Researcher: The target is an octanoyltransferase from Betaproteobacteria, possibly just one domain of it. Its sequence is: MFSISISSTYSNLQIIQRGLEPYIVSFNAMLLFNSNRTNYTIDQLWFVEHFPVYTLGLKSNFSHILISKKLNNIPIIRTDRGGEVTYHGPGQAIIYLLIDLRRRYSDNIKIYIKKLVENIEEAVILTMSQYNINCKRKKNAPGVYIANGPFSGAKIASIGLKISAKGYVYHGVSINVSMDLEPFNNINPCGYPGLVIVDMKKLGINTTISKVQHLFIKNFFI

The starting design, a 66-residue minibinder, is: MSEEAKKLLQARIDLFADGPKDEDLEKRKELLQKVRDYIKENPGEDNESMEILAENVEGYIKRAEQ

Co-folded model of the target and the binder:
Amino acid sequence: MFSISISSTYSNLQIIQRGLEPYIVSFNAMLLFNSNRTNYTIDQLWFVEHFPVYTLGLKSNFSHILISKKLNNIPIIRTDRGGEVTYHGPGQAIIYLLIDLRRRYSDNIKIYIKKLVENIEEAVILTMSQYNINCKRKKNAPGVYIANGPFSGAKIASIGLKISAKGYVYHGVSINVSMDLEPFNNINPCGYPGLVIVDMKKLGINTTISKVQHLFIKNFFI
Amino acid sequence: MSEEAKKLLQARIDLFADGPKDEDLEKRKELLQKVRDYIKENPGEDNESMEILAENVEGYIKRAEQ
Repeated sequence: MFSISISSTYSNLQIIQRGLEPYIVSFNAMLLFNSNRTNYTIDQLWFVEHFPVYTLGLKSNFSHILISKKLNNIPIIRTDRGGEVTYHGPGQAIIYLLIDLRRRYSDNIKIYIKKLVENIEEAVILTMSQYNINCKRKKNAPGVYIANGPFSGAKIASIGLKISAKGYVYHGVSINVSMDLEPFNNINPCGYPGLVIVDMKKLGINTTISKVQHLFIKNFFI
Repeated sequence: MSEEAKKLLQARIDLFADGPKDEDLEKRKELLQKVRDYIKENPGEDNESMEILAENVEGYIKRAEQ
């Protein structure tokens, strides 16, 4: 069933509440939105949660999933987003960004992609700090990582974007709030396989996807 | 994206809106064939989205038939 749309403006962005839905529905809807949008279409952020799914980004292939482990009937979906393999499931706050970068910035699209990623990382860092969770970036590794303590270096948020030839952004960010983290043990992203994944619940924080998504938008500047 | 490609994406959304159903397997096979025909008939277009659509639908069909 379709989500109820809540229209609000943060820096001329419309917030769309989609709720819990299959990944494929969101993915194809993003393609359709960008295919149908015009210069007058208001940019959107989609608040989403997914049933369990592994997604393959452009830097990954099926070998990045550990074949010797039973996947518990979790589907594997190839995508066109940036990045490597990841997992989405209940308790993960997802924000998809449907933004026309050319309309918001001048003609140097490559610089503005990098700035957008940095702004997403900053919004997550600010959101986590409001829960007293200190986070950091890593050079050349988009995402947000725990800065100190026993979980230092663990990843709490993942970022993967795609930009169409017309400058239309899609995909987005996932923030681990309160989820079953075991499915992350079945993937081996390109690079070193020792990446630790954490959620806010493991850090002693009890909150909701909705609260995290709304704090994110308050901290997101574009 | 052409209007035909948009219809193929919408057809996929419609098949998956309430989750996959076993009785929908033949509809998914029909969709796969339509997507493959589209790619074949439109070789000069940027078919990345249609190629990904076909790959994902084919993967579902193969898992459902196991």

Which site are we looking at?

Modeller: A target helix running through Ile24 to Asn36, a stretch from Pro75 to Asp80, and neighbours including Pro22, Leu58, Phe62 and Lys162. All the structures, and every verdict on binding, are computed rather than measured. Each candidate is compared with the parent sequence, the best design so far.

Researcher: Take the binder's Phe16 to Ile, in helix 1, with Glu48 to Gln, in helix 3. The start has no reliable docked position, so neither old residue has known contacts. Good idea or bad?

Modeller: Good: predicted affinity rises sharply, and this becomes the parent sequence. Ile16 rests against the target's Pro22, Ile24 and Val25, a nonpolar patch that plausibly suits a branched aliphatic side chain. Gln48 only grazes the target's Leu58, Asp80 and Lys162. This pair alone cannot apportion the credit.

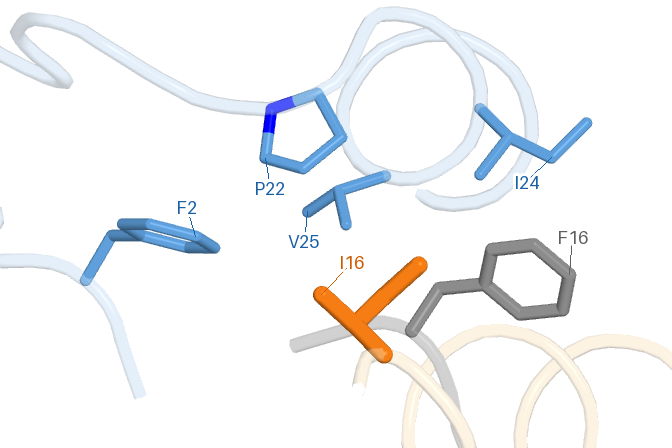
Phe16 to Ile, with the old side chain gray, the new one orange, and the target's Phe2, Pro22, Ile24 and Val25 blue. Dashes in these pictures mark polar contacts in a single prediction; only those that persist from model to model count as bonds in the text.

Researcher: In binder helix 2, Arg28 has no consistent target contact. Is Arg28 to Gln an improvement or a regression?

Modeller: A large predicted improvement, so it carries forward. Gln28 makes no lasting contact either, but the binder's Lys6 now meets the target's Asn36, and its Asn56 meets the target's Ile24. The effect seems indirect, and the contacts don't reveal its cause.

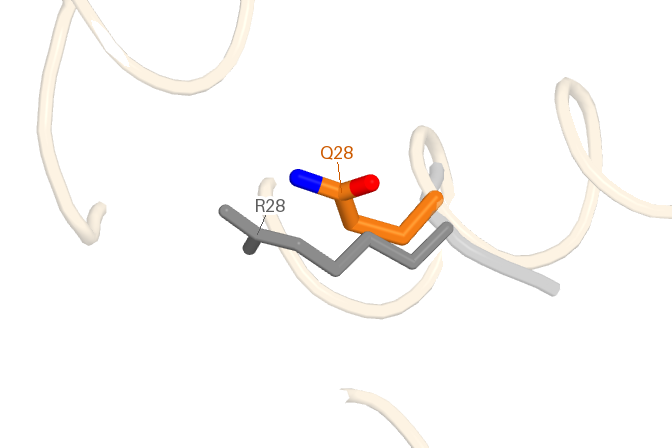
Arg28 to Gln, with no target residue near enough to draw.

Researcher: Ile16 covers the target's Pro22, Ile24 and Val25. With Ile16 to Phe, is binding tightened or loosened?

Modeller: Loosened, the prediction says, so Ile stays. Phe16 keeps only the target's Ile24. Both side chains are hydrophobic, so shape probably matters: a flat ring seems to fit this patch less well.

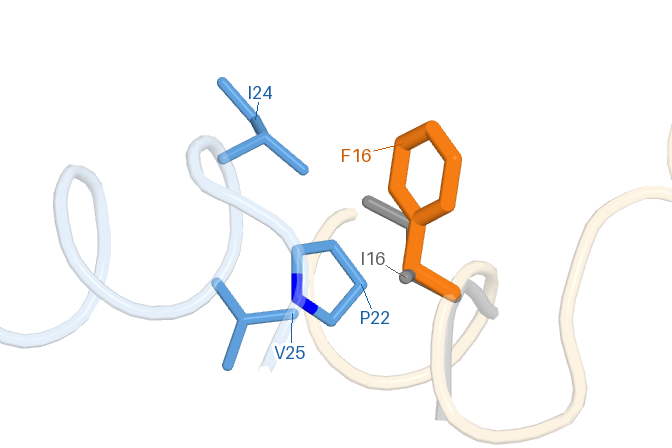
Ile16 to Phe beside the target's Pro22, Ile24 and Val25.

Researcher: Glu55, in helix 3, lies against the target's Arg78 and forms a salt bridge with it. Imagine Glu55 to Phe. How would affinity compare?

Modeller: Predicted affinity is roughly unchanged, and Glu stays. Phe55 contacts the target's Phe62 and Arg78, while binder Asn56 loses touch with target Ile24. Aromatic packing may make up for the missing charge pair.

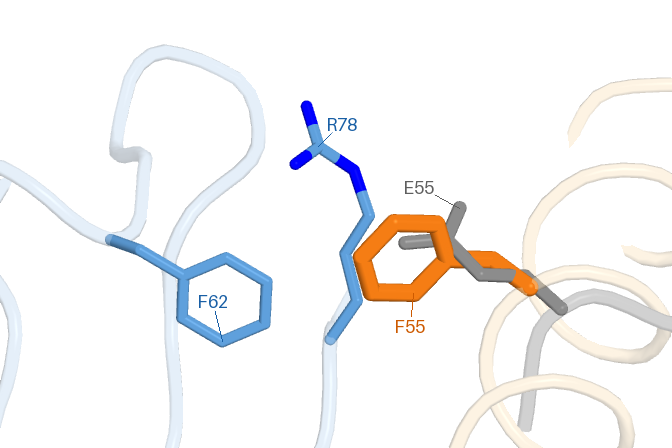
Glu55 to Phe near the target's Phe62 and Arg78.

Researcher: In the parent sequence, Gln48 hydrogen-bonds to the target's Lys162, and Arg63, also in helix 3, leans on its Pro75. Would Gln48 to Asn with Arg63 to Glu make a stronger or weaker candidate?

Modeller: Much weaker, as modelled, so neither is kept. Asn48 merely brushes the target's Asp80, and Glu63 has no stable contact. Both shorter side chains may fall short of their partners, and position 63 also reverses charge. Either swap could be responsible.

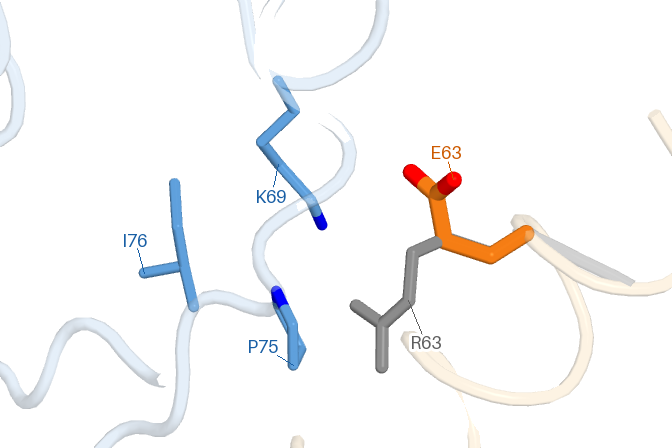
Arg63 to Glu near the target's Lys69, Pro75 and Ile76.

Researcher: Ile16 sits on its nonpolar patch. Asn56, in helix 3, touches the target's Ile24 and Ile77 and hydrogen-bonds to the backbone of its Arg78. Is Ile16 to Tyr with Asn56 to Glu likely to hurt?

Modeller: Yes, predicted binding suffers badly, and the pair is dropped. No dependable pose emerges. Tyr may share Phe's poor fit at 16, while Glu puts a charge beside nonpolar residues and cannot donate a hydrogen bond as Asn can.

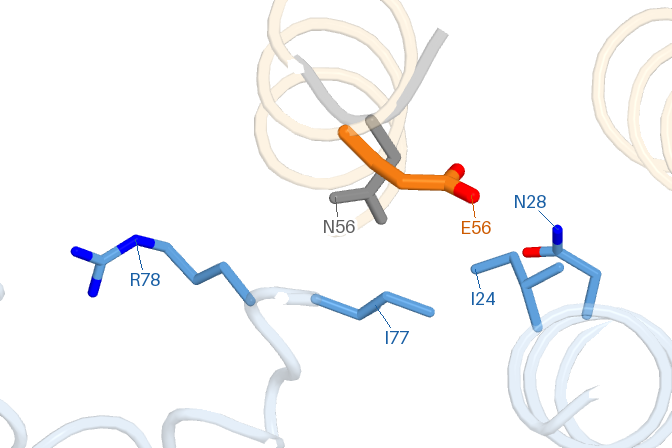
Asn56 to Glu with the target's Ile24, Asn28, Ile77 and Arg78.

Researcher: Lys6, in helix 1, lies along the target's Leu32, Ser35 and Asn36, hydrogen-bonding to the last. Asn56 has that backbone bond. Lys6 to Asn with Asn56 to Leu: good idea or bad?

Modeller: Bad; predicted binding drops steeply, and the parent sequence stands. The binder has no convincing placement. Asn6 may lack the reach, and Leu's side chain cannot hydrogen-bond, but their effects are inseparable here.

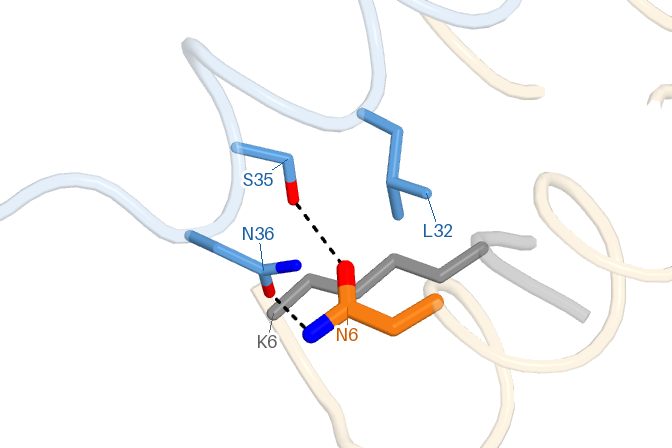
Lys6 to Asn beside the target's Leu32, Ser35 and Asn36.

Researcher: Further along helix 1 from Lys6, Ile13 contacts the target's Val25, Asn28 and Ala29. Is Lys6 to Ser with Ile13 to Tyr an improvement or a regression?

Modeller: A large predicted regression, so both are discarded. Ser6 hydrogen-bonds to the target's Ser35 and Asn36 but misses Leu32. Tyr13 touches the target's Asn28, Ala29 and Leu32, leaving Val25. Binder Leu9 loses its backbone hydrogen bond to target Asn28, and Ile16 trades target Pro22 for Asn28. Perhaps the bulky ring shifts the helix, though Ser's lost packing could matter too.

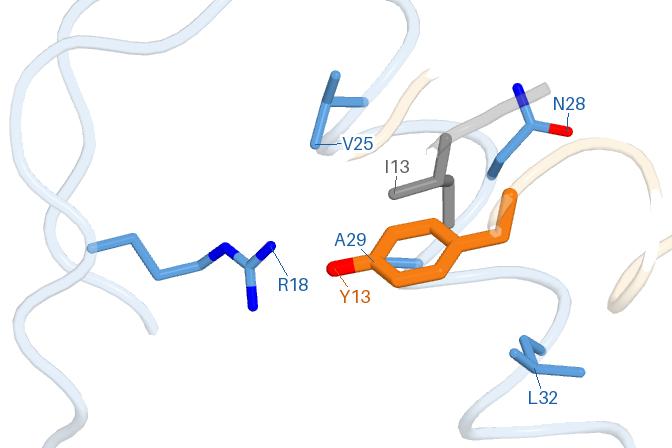
Ile13 to Tyr with the target's Arg18, Val25, Asn28, Ala29 and Leu32.

Researcher: Gln48 has its hydrogen bond to the target's Lys162. Does Gln48 to Glu tighten or loosen binding?

Modeller: Seemingly neither in the prediction, so Gln remains. Glu48 forms a salt bridge with the target's Lys162 but sits near its negative Asp80, and attraction and repulsion may cancel. That also suggests Ile16 supplied most of the first candidate's gain.

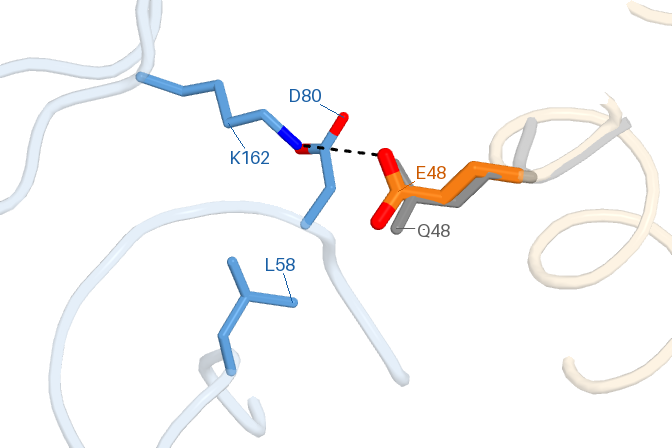
Gln48 to Glu among the target's Leu58, Asp80 and Lys162.

Researcher: Ile52, in helix 3, nestles against the target's Phe27, Arg78 and Asp80. Suppose the only change is Ile52 to Val. How does affinity compare?

Modeller: Predicted affinity is far lower, and Ile stays. The model no longer settles on a pose. Val is just one carbon smaller, suggesting that this spot needs Ile's full reach.

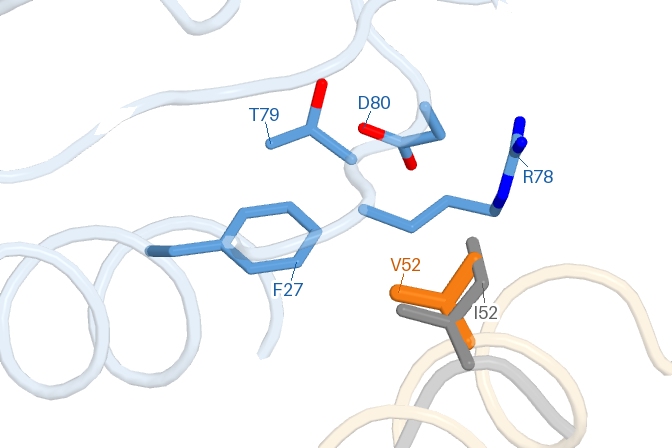
Ile52 to Val with the target's Phe27, Arg78, Thr79 and Asp80.

Researcher: Ser49, in helix 3, just skims the target's Leu31, while Lys6 spans its Leu32, Ser35 and Asn36. Is Lys6 to Gln with Ser49 to Ile stronger or weaker?

Modeller: Far weaker by prediction, and not retained. Gln6 keeps the Leu32 and Ser35 contacts and the Asn36 hydrogen bond, and Ile49 presses on the target's Leu31 and Asp80. However, binder Met1 leaves target Ser35, and Gln48 loses its bond to target Lys162. Extra bulk at 49 might unseat the binder, though the contacts explain so large a drop poorly.

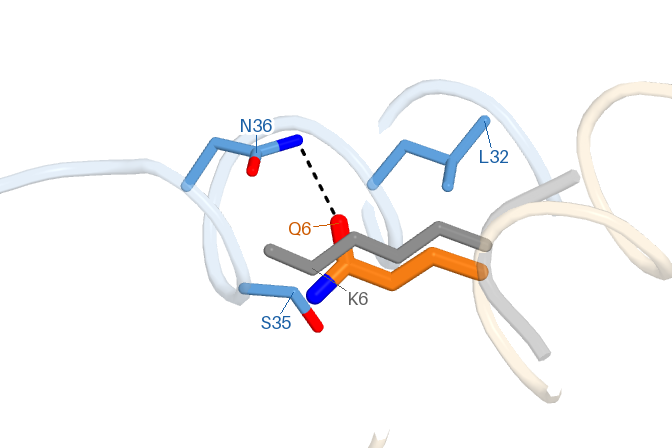
Lys6 to Gln beside the target's Leu32, Ser35 and Asn36.

Researcher: Back to Ile52, against the target's Phe27, Arg78 and Asp80. Is Ile52 to Ser likely to hurt?

Modeller: Yes, it is expected to hurt binding greatly, and is set aside. No trustworthy pose remains. Ser is both smaller and polar; taken with Val, it points to a need for enough nonpolar volume here.

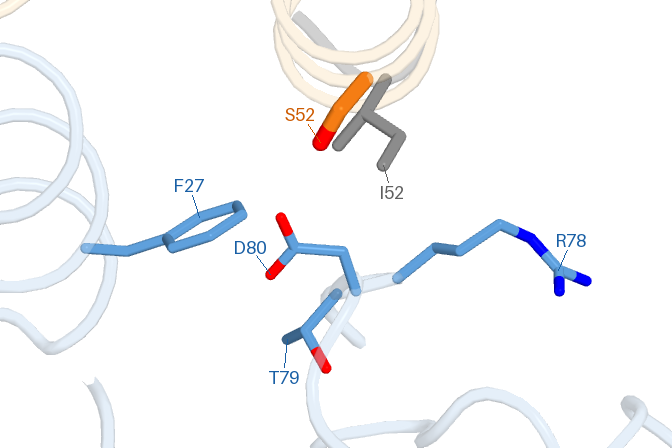
Ile52 to Ser with the target's Phe27, Arg78, Thr79 and Asp80.

Researcher: Lys6 bonds to the target's Asn36, and Arg63 rests on its Pro75. Lys6 to Tyr with Arg63 to Lys: good idea or bad?

Modeller: Bad; computed binding falls a long way, so nothing carries forward. The docking is too uncertain to assign contacts. A rigid ring may not follow the surface as Lys6 does, or position 63 may need more than positive charge.

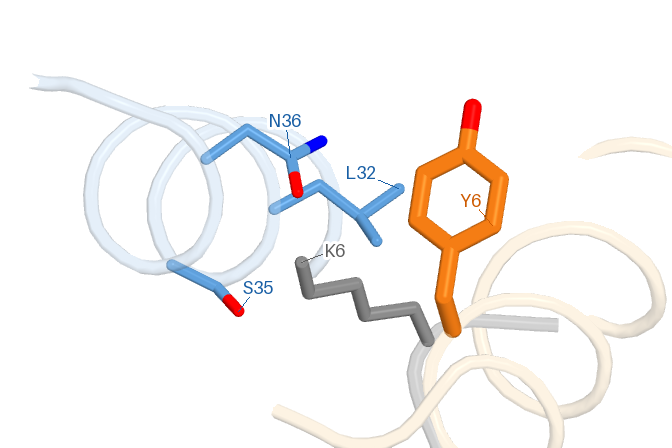
Lys6 to Tyr beside the target's Leu32, Ser35 and Asn36.

Researcher: Ser49 grazes the target's Leu31, and Asn56 bonds to the backbone of its Arg78. Is Ser49 to Val with Asn56 to Val an improvement or a regression?

Modeller: A severe predicted regression, with no credible pose, so the parent sequence holds. Val56 cannot make that side-chain bond, and Val49 may crowd its spot. Branching next to the backbone also makes Val a poor helix former. Any of these could contribute.

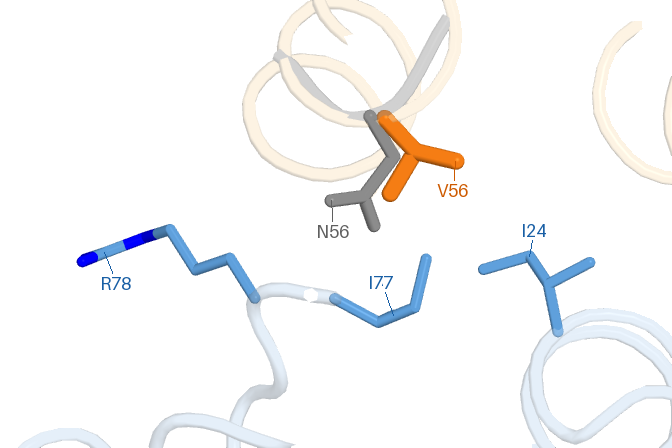
Asn56 to Val, laid onto the parent sequence's pose, with the target's Ile24, Ile77 and Arg78.

Researcher: In helix 1, Arg12 lightly brushes the target's Ile24 and Asn28, and Ala17 has no regular contact. With Arg12 to His and Ala17 to Leu, is binding tightened or loosened?

Modeller: Tightened, by the look of the prediction, and both carry forward. His12 settles against the target's Ile24 and Leu17 reaches its Val25, although Gln48 loses the bond to target Lys162. Wider coverage of the nonpolar patch probably helps, but neither swap can be credited alone.

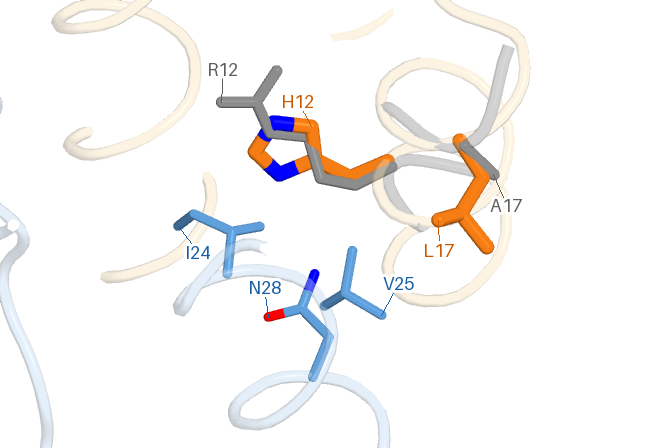
Arg12 to His and Ala17 to Leu with the target's Ile24, Val25 and Asn28.

Researcher: Which design comes out best overall?

Modeller: That last candidate, with His12, Ile16, Leu17, Gln28 and Gln48. It has a confidently modelled interface and is predicted to bind far better than the start. Its sequence is: MSEEAKKLLQAHIDLILDGPKDEDLEKQKELLQKVRDYIKENPGEDNQSMEILAENVEGYIKRAEQ

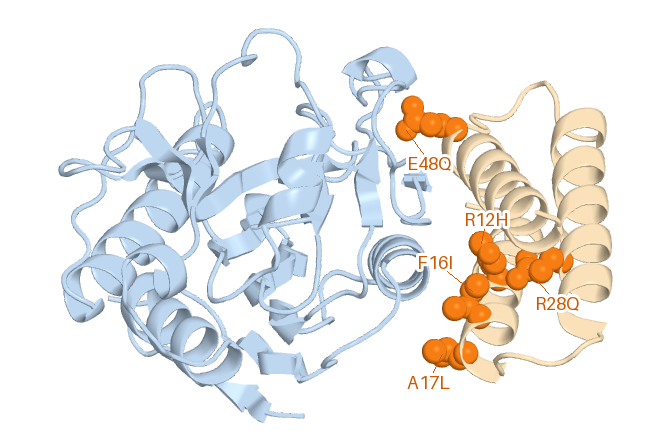
The final complex, with the target pale blue, the binder pale orange, and side chains that differ from the start as orange spheres.

Researcher: So what does this target want from a binder?

Modeller: The predictions favor two helices with closely fitted side chains. On binder helix 1, Ile13, Ile16, His12 and Leu17 cover the target's Pro22 to Ala29 region, with Ile preferred to an aromatic ring at 16. Leu9 and Gln10 meet the target's Leu32, and the long Lys6 reaches its Asn36.

On helix 3, they favor a full-sized Ile52 against the target's Phe27, Asn56 bonding to the backbone of its Arg78, and Arg63 on its Pro75. Position 48 accepts Gln or Glu, and 55 accepts Glu or Phe. Away from the interface, Gln beats Arg at binder position 28.

The clearest predicted hazards are shrinking Ile52 and putting Phe at 16. Replacing Lys6, Ile13, Asn56 or Arg63, enlarging Ser49 or shortening Gln48 also looks risky, though that evidence comes only from paired swaps.